# Antibody Fv changes against a clostridial HPr family phosphocarrier protein

Target, an HPr family phosphocarrier protein from Clostridia: MVTEKFTVKNEQGLHMRPAGVLSKAAAKYPCEVKLNVGDKQINAKSIMMIIGGCIKCGMEVEVVCNGEQETECLAELKELFLSGFGE

Starting antibody Fv: VH: QVQLVQSGAEVKKPGSSVKVSCKASGYTFNDYIMHWVRQAPGQGLEWIGWIAPVYGVAEYNEKFKGKATITADESTNTAYMELSSLRSEDTAVYYCARELLPGYFDYWGQGTLVTVSS VL: DIQMTQSPSTLSASVGDRVTITCRSSQSLSYLLDSNALEWYQQKPGKAPKLLIYKASSLQSGVPARFSGSGSGTEFTLTISSLQPDDFATYYCFQDYHYPFTFGQGTKVEVK

A model of the two together, with the target as the first chain:
Amino acid sequence: MVTEKFTVKNEQGLHMRPAGVLSKAAAKYPCEVKLNVGDKQINAKSIMMIIGGCIKCGMEVEVVCNGEQETECLAELKELFLSGFGE
Amino acid sequence: QVQLVQSGAEVKKPGSSVKVSCKASGYTFNDYIMHWVRQAPGQGLEWIGWIAPVYGVAEYNEKFKGKATITADESTNTAYMELSSLRSEDTAVYYCARELLPGYFDYWGQGTLVTVSS
Amino acid sequence: DIQMTQSPSTLSASVGDRVTITCRSSQSLSYLLDSNALEWYQQKPGKAPKLLIYKASSLQSGVPARFSGSGSGTEFTLTISSLQPDDFATYYCFQDYHYPFTFGQGTKVEVK
Repeated sequence: MVTEKFTVKNEQGLHMRPAGVLSKAAAKYPCEVKLNVGDKQINAKSIMMIIGGCIKCGMEVEVVCNGEQETECLAELKELFLSGFGE
Repeated sequence: QVQLVQSGAEVKKPGSSVKVSCKASGYTFNDYIMHWVRQAPGQGLEWIGWIAPVYGVAEYNEKFKGKATITADESTNTAYMELSSLRSEDTAVYYCARELLPGYFDYWGQGTLVTVSS
Repeated sequence: DIQMTQSPSTLSASVGDRVTITCRSSQSLSYLLDSNALEWYQQKPGKAPKLLIYKASSLQSGVPARFSGSGSGTEFTLTISSLQPDDFATYYCFQDYHYPFTFGQGTKVEVK
């Protein structure tokens, strides 16, 4: 299990485009991928759960990767969070 | 086979409200976001908002906040949009659309004409 | 709000013509190196819109190969290489980069 925290920088949060980019990236990996946001635990492989989590600009998100390729998965997701999902 | 079937046309007086339904079939309703788009007569398309049915969470175009209320009933696989305080400028065809991927509306309802006149 | 401006508003063409429609956004729609939050929709009278192109240049399954999309950033083009009778319709660009999501005003392609 590997984890890292990121602050969401997207002006409109993890809306449709970043949620789609994030879920697509997470789905490439066999490990379990979760986002902890406040008291919510969100399946990062589901665009619906990311969007419905109402993850706003300035919120802290803990990314949790657990299983095979967890380190590679977290490294890719880190690049996405730091780049603002290309926004 | 995916289908989105909307409720029938409505004629309303100014100041009243209307609730348009969009019944989904042929797919897992909770797995997809549903959008609402309108088109005034002879005009272009305008995005209203969306709902994630599994959570009942909706997002709105600021222009329609206070005008439109988007809801879903998971038990009947039906999305709803209610328009309040109707005015003549609310006359339009209202579409529901399923989003497969961001910006990718693969299935649309047939449209519901709402006419607001005295 | 991101403004989407299509050009021309109306286009008269004959079957077999090459048709080009331009869409310009008031800000960049680029969100990854090769990804732009821009779609093209076709609409015929009395019908719901139909997706043609997503991510600016990706052709939707079942859409004829004569349709293509190009461009990036703030300027995008829909091209019909050889117009067919079925292609007389109104075309809309759409951005899903930022809320509110917005359509262009439309381009009506009509028979000459």

Antibody residues are labelled heavy or light and numbered sequentially along each chain shown. Residues without a chain label belong to the target. All structures and binding outcomes here were predicted by computation, and none was measured.

The site combined a hydrophobic, largely helical patch (M16, I47, M48, M49, I51, G52 and C54) with a more polar flank around Q12, H15, R17 and the C-terminus. In the starting model, the heavy chain covered the patch while the light chain met the flank and nearby V21, with a salt bridge between light D96 and target R17. A script chose the changes, and each trial was built on and compared with the best design so far, called the parent sequence.

## Trial 1: heavy V57P

Heavy V57, in CDR-H2, rested against target C54 and was changed to proline. The variant ranked far lower than the parent sequence and was dropped. It could not be placed reliably on the target, so its contacts were unknown. Proline restricts the backbone and removes an amide hydrogen, which may have distorted the loop.

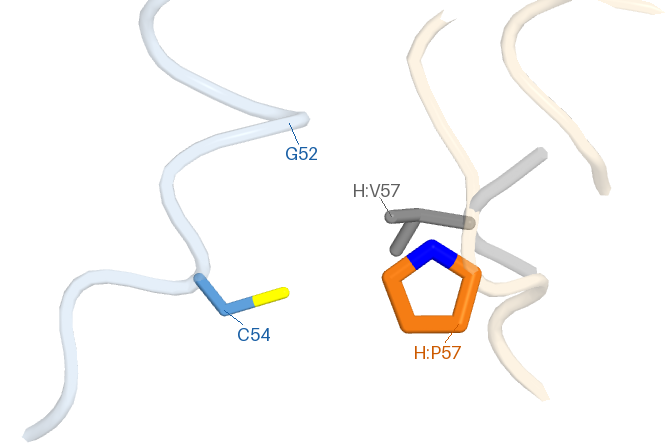
Heavy V57P beside target G52 and C54, with the old side chain gray, the new one orange and target residues blue. In every panel, a dashed line is a polar contact in that particular model; the description keeps to bonds found in a majority of the models.

## Trial 2: heavy Y32W

Heavy Y32W enlarged a CDR-H1 aromatic residue that only grazed target M48. Predicted binding was about the same, and the parent sequence stayed. The tryptophan found no lasting contact, although light A37 now reached target M16. The position was probably too peripheral for a larger ring to matter.

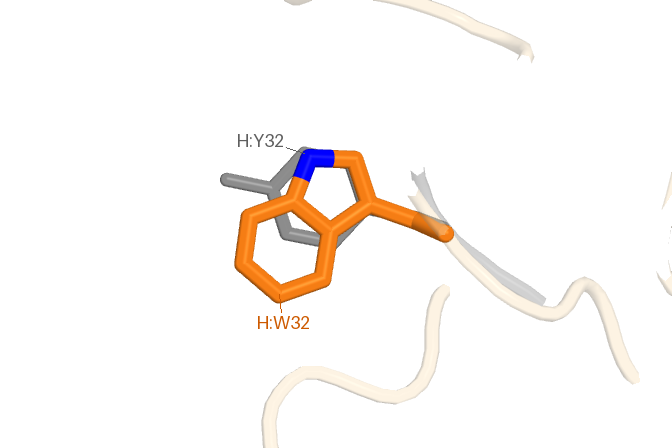
Heavy Y32W, with the old binder overlaid on the new pose and no target residue near enough to draw.

## Trial 3: heavy Y55G

Heavy Y55G removed a CDR-H2 side chain that lay against target M49 and G52. This change was expected to hurt and was not kept. No dependable bound arrangement emerged. A target glycine leaves a flat stretch of helix that a ring can cover, and losing that cover was a plausible cost.

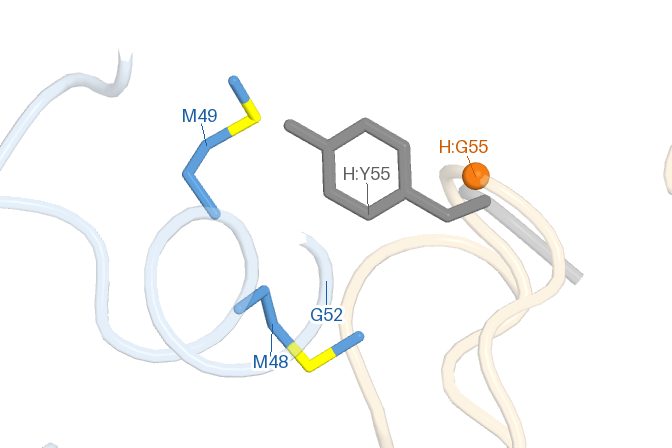
Heavy Y55G near target M48, M49 and G52.

## Trial 4: heavy P53M and light Y97S

Heavy P53M replaced a CDR-H2 proline that brushed target M48. Alongside it, light Y97S shortened a CDR-L3 residue that touched target E87 and made a backbone hydrogen bond to H15. The pair came out far behind in the prediction and was discarded. With the binding pose uncertain, either a loosened heavy loop or the missing light-chain ring could have been responsible.

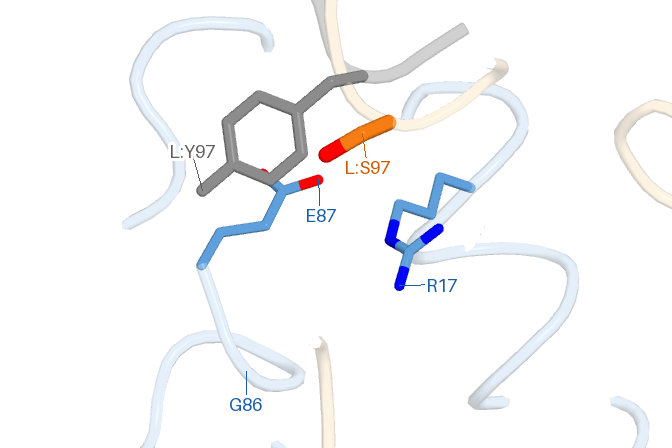
Light Y97S with target R17, G86 and E87.

## Trial 5: heavy Y55D

Aspartate replaced heavy Y55, the ring over target M49 and G52. The variant was predicted to bind much more weakly, so tyrosine remained. The modelled complex was too uncertain to supply contacts. A short, charged side chain would probably lose the nonpolar contact and be costly to strip of water beside a methionine.

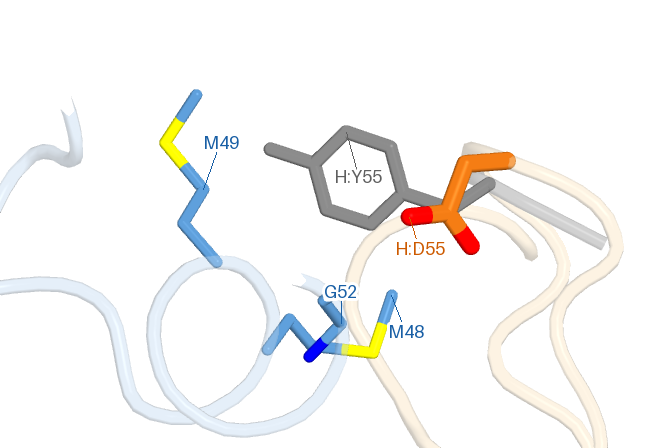
Heavy Y55D overlaid on the earlier design's pose, with target M48, M49 and G52.

## Trial 6: heavy Y55F

Heavy Y55F kept the ring that met target M49 and G52 and removed its hydroxyl. It ranked lower than the parent sequence and was set aside. No trustworthy pose was available to explain why. The result suggested that a ring alone was insufficient here, although the starting model showed no hydrogen bond from that hydroxyl to the target.

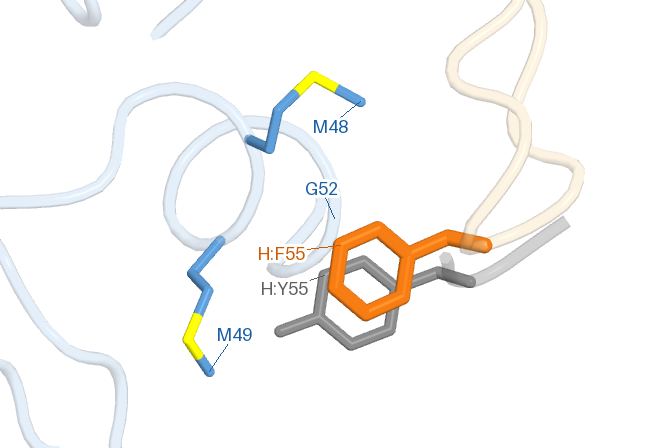
Heavy Y55F beside target M48, M49 and G52.

## Trial 7: heavy H35Y and light Y97N

Heavy H35Y enlarged a CDR-H1 residue touching target M16, while light Y97N replaced the tyrosine that contacted H15 and E87. Together they were predicted to bind worse, and neither was carried forward. The variant had no well-defined placement. Crowding near M16 and loss of the light-chain ring were both possible causes, which this trial could not separate.

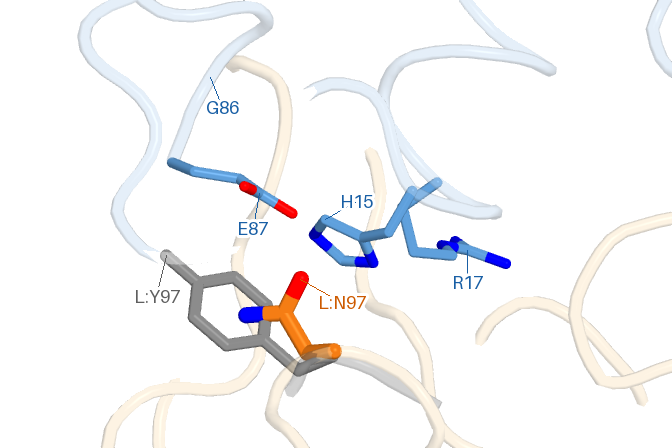
Light Y97N overlaid on the earlier design's pose, with target H15, R17, G86 and E87.

## Trial 8: light Y99N

Light Y99, in CDR-L3, lay against target Q12 and H15 and made a backbone hydrogen bond to Q12. Its change to asparagine came out behind in the prediction, leaving the parent sequence in place. The new contacts could not be established. Asparagine may have been too small to span both target side chains.

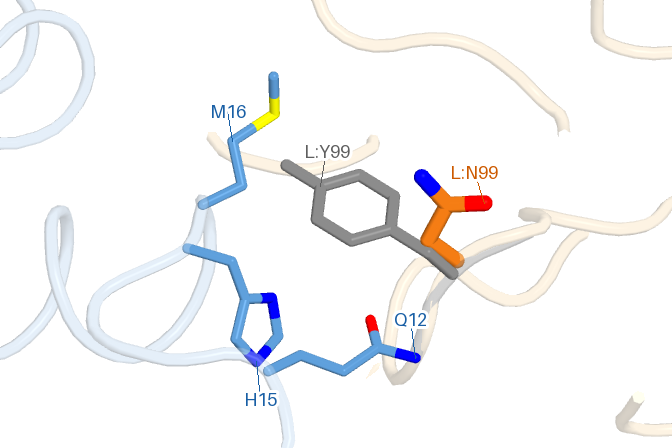
Light Y99N overlaid on the earlier design's pose, with target Q12, H15 and M16.

## Trial 9: heavy E99M and light Y31W

Heavy E99M replaced a CDR-H3 glutamate lying against target M16. Light Y31W replaced a CDR-L1 tyrosine that hydrogen-bonded to target R17 and touched R17, V21 and G86. The variant ranked far higher and became the parent sequence.

Heavy M99 contacted both M16 and M48, plausibly suiting that nonpolar patch better than a carboxylate had. Light W31 lay against R17 and V21 without the old hydrogen bond. Its broad ring may have offered a better surface for the arginine and valine. This trial alone could not divide the credit between the changes.

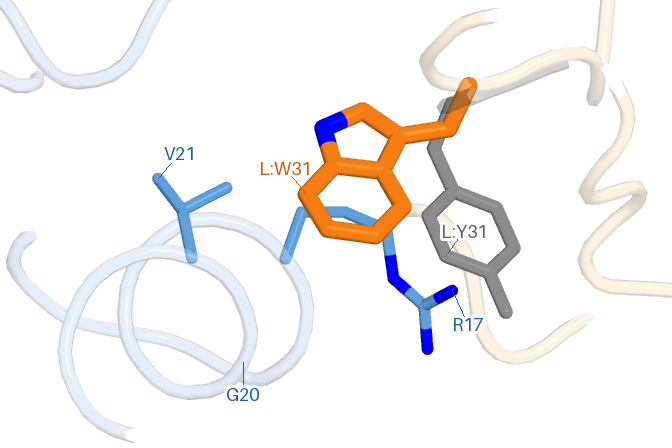
Light Y31W with target R17, G20 and V21, the old binder overlaid on the new pose.

## Trial 10: light H98R

Light H98, a CDR-L3 residue touching target Q12, was changed to arginine. The variant was predicted to bind more tightly and became the next parent sequence. Light R98 kept the Q12 contact and formed a salt bridge with target E11, while heavy W50 gained contact with C54. The longer, positively charged side chain probably helped by reaching an acid at the edge of the site.

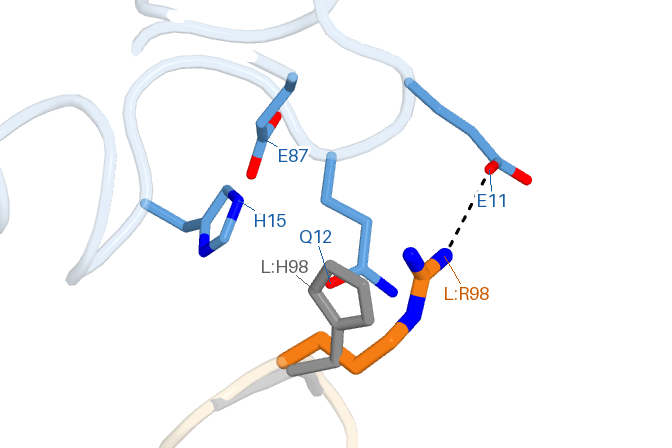
Light H98R among target E11, Q12, H15 and E87.

## Trial 11: light W31Y

Light W31Y restored the starting tyrosine where tryptophan now touched target R17, V21 and E87. The reversion came out far behind in the prediction, so tryptophan stayed.

Of those contacts, tyrosine retained only R17. Light S30 gained a backbone hydrogen bond to R17, but heavy V54 lost its packing against M49, as did light Y99 against Q12. This single change supported a role for light W31 in its own right, perhaps because the larger ring steadied the wider interface. It left the contribution of heavy M99 unresolved.

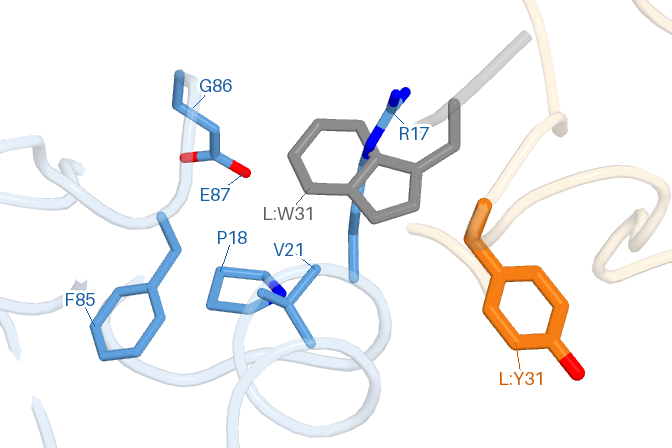
Light W31Y with target R17, P18, V21, F85, G86 and E87.

## Trial 12: heavy V54I and light Y99N

Heavy V54I enlarged a CDR-H2 side chain touching target M49, and light Y99N removed the ring beside Q12 and H15. The combination was predicted to bind far worse and was dropped. Heavy I54 only skimmed M48. Light N99 kept the backbone hydrogen bond to Q12 but lost the packing, and light Y97 lost a contact with R17. Given trial 8, the asparagine probably contributed, while the isoleucine's effect was unclear.

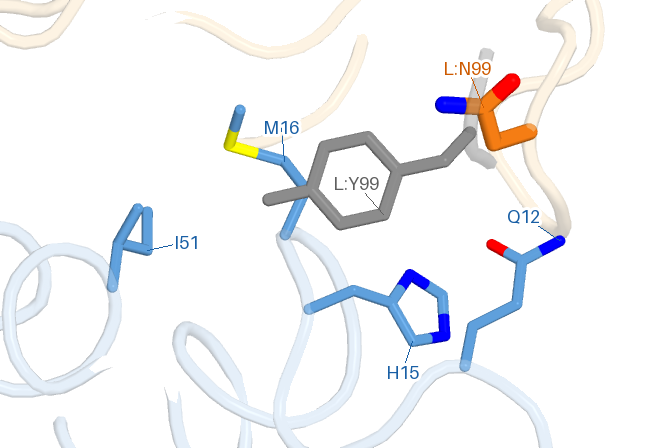
Light Y99N near target Q12, H15, M16 and I51.

## Trial 13: heavy Y55N

By now heavy Y55 covered target K40, M49, G52 and G53. Changing it to asparagine was expected to hurt greatly, and the parent sequence was retained. Heavy N55 hydrogen-bonded to the G52 backbone but lost the ring's packing. Contacts between heavy A52 and target G52, and between light Y97 and target R17, also disappeared. Taken with the glycine, aspartate and phenylalanine variants, this suggested a preference for the whole tyrosine, both its flat face and its polar tip.

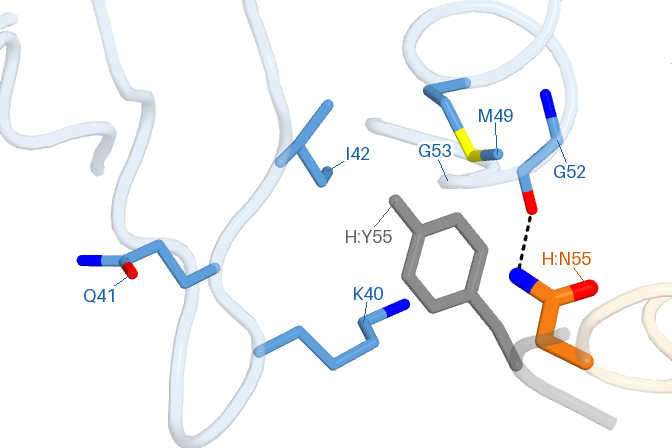
Heavy Y55N with target K40, Q41, I42, M49, G52 and G53.

## Trial 14: heavy L101I

Heavy L101I moved the branch point of a CDR-H3 side chain in marginal contact with target M48. The variant ranked about level with the parent sequence and was not adopted. Isoleucine touched M48 just as faintly, so the difference in shape probably mattered little to the interface.

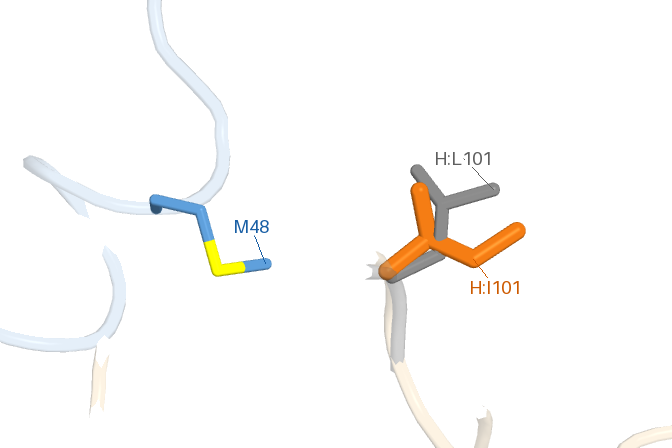
Heavy L101I beside target M48.

## Trial 15: light S35D

Light S35D placed an acid at a CDR-L1 position with no consistent target contact. It came out ahead in the prediction and entered the parent sequence. Aspartate made no consistent contact either, so direct contacts did not explain the gain. An effect on loop shape or a longer-range attraction to basic target residues was possible.

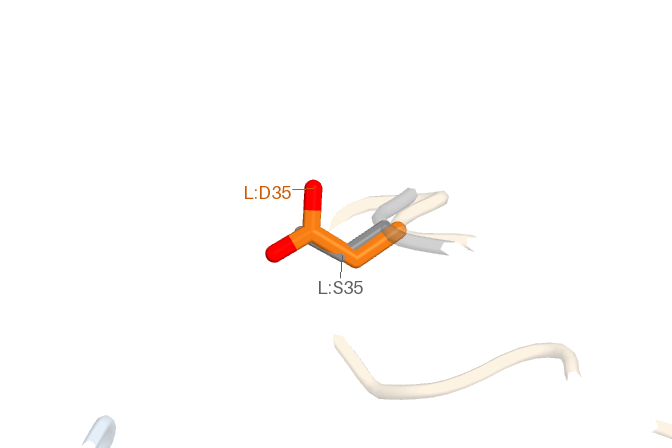
Light S35D, with no target residue near enough to draw.

## Trial 16: light Y97S

Light Y97, now resting against target R17, was changed to serine on its own. The variant was predicted to bind more weakly and was not kept. Serine made a backbone hydrogen bond to H15 but gave up the R17 contact. The tyrosine's bulk seemed the more useful feature, consistent with trials 4 and 7, where its removal accompanied other changes.

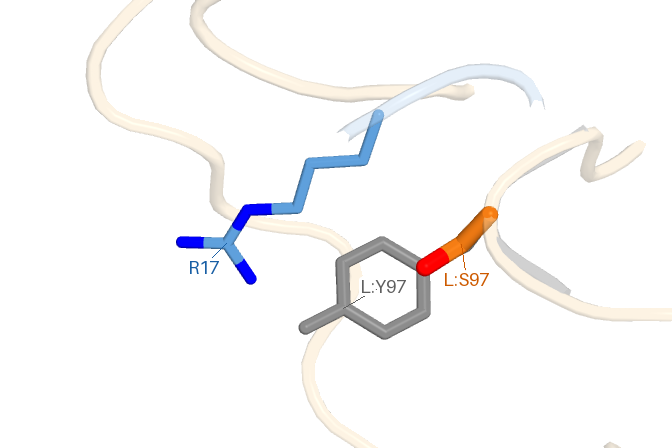
Light Y97S beside target R17.

## Trial 17: light Y99F

Light Y99F removed the hydroxyl from the tyrosine lying against target Q12 and H15. This variant ranked far lower, and tyrosine was retained.

Phenylalanine preserved the backbone hydrogen bond to Q12 but no longer packed against either residue. Target R17 lost its backbone hydrogen bond with light D96 and its contact with light Y97, although light W31 gained P18. Since asparagine also fell behind here, ring and hydroxyl together may have been needed to seat CDR-L3.

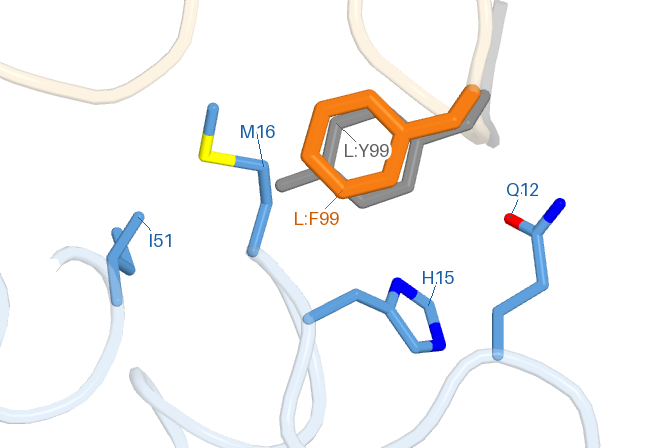
Light Y99F with target Q12, H15, M16 and I51.

## Trial 18: heavy W50F

Heavy W50F reduced the size of a CDR-H2 aromatic residue spanning target I51, G52 and C54. The change was expected to hurt and was not taken up. Phenylalanine held I51 and C54 but lost G52.

Elsewhere, heavy I33 gained G52, heavy P102 gained M48 and light W31 gained M16. Heavy V54 lost M49, heavy M99 lost M16, and light D96 lost its backbone hydrogen bond to R17. The smaller ring may have let the antibody shift into a poorer overall fit.

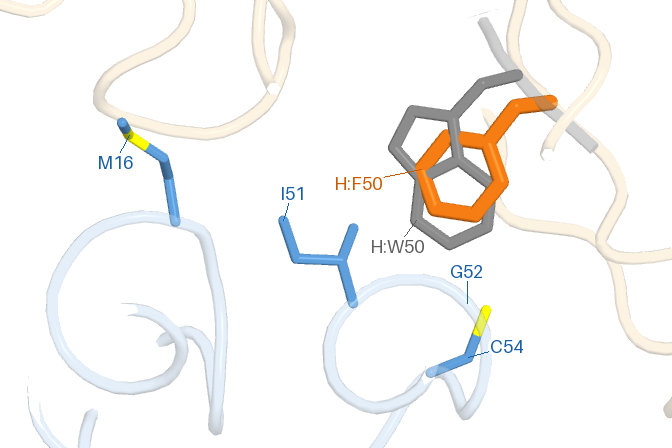
Heavy W50F near target M16, I51, G52 and C54.

## The resulting design

The best design was the parent sequence established in trial 15, carrying heavy E99M and light Y31W, S35D and H98R. It ranked far higher than the start, and its interface was predicted with confidence.

Final sequence: VH: QVQLVQSGAEVKKPGSSVKVSCKASGYTFNDYIMHWVRQAPGQGLEWIGWIAPVYGVAEYNEKFKGKATITADESTNTAYMELSSLRSEDTAVYYCARMLLPGYFDYWGQGTLVTVSS VL: DIQMTQSPSTLSASVGDRVTITCRSSQSLSWLLDDNALEWYQQKPGKAPKLLIYKASSLQSGVPARFSGSGSGTEFTLTISSLQPDDFATYYCFQDYRYPFTFGQGTKVEVK

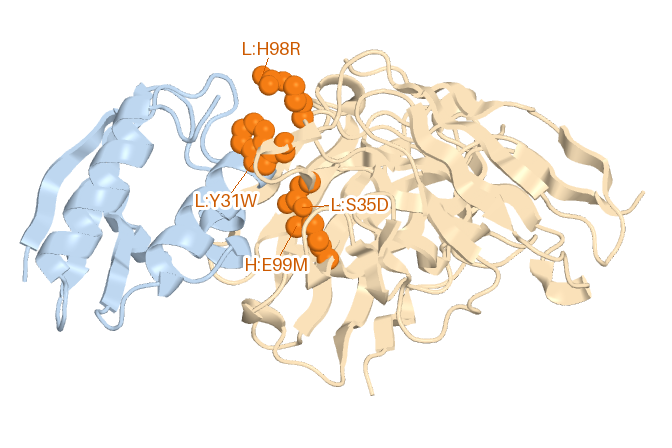
The whole final complex, with the target pale blue, the binder pale orange and side chains that differ from the start as orange spheres.

## What the predictions favored

Over the hydrophobic patch, the predictions favored broad rings and nonpolar side chains. Heavy W50 and heavy Y55 covered the surface around target G52, and each outranked every replacement tried. Heavy M99 met M16 and M48, though its benefit was never isolated. Heavy I33, heavy P102 and light F101 also lined this patch but were not varied.

On the polar flank, the preferred arrangement surrounded target R17 with tryptophan at light 31, tyrosine at light 97 and the unchanged acid light D96. Tyrosine at light 99 suited Q12 and H15, and arginine at light 98 paired with E11. Aspartate at light 35 was expected to help without a steady contact. Elsewhere on the rim, heavy E59 formed a salt bridge with target K56, whose value was not tested.

The changes to avoid were smaller side chains at the contacting aromatic positions, even when they offered a new hydrogen bond, along with phenylalanine at heavy 55 or light 99 and proline at heavy 57. Overall, the predictions favored keeping large aromatic faces against the target, with complementary charges at the edge of the site.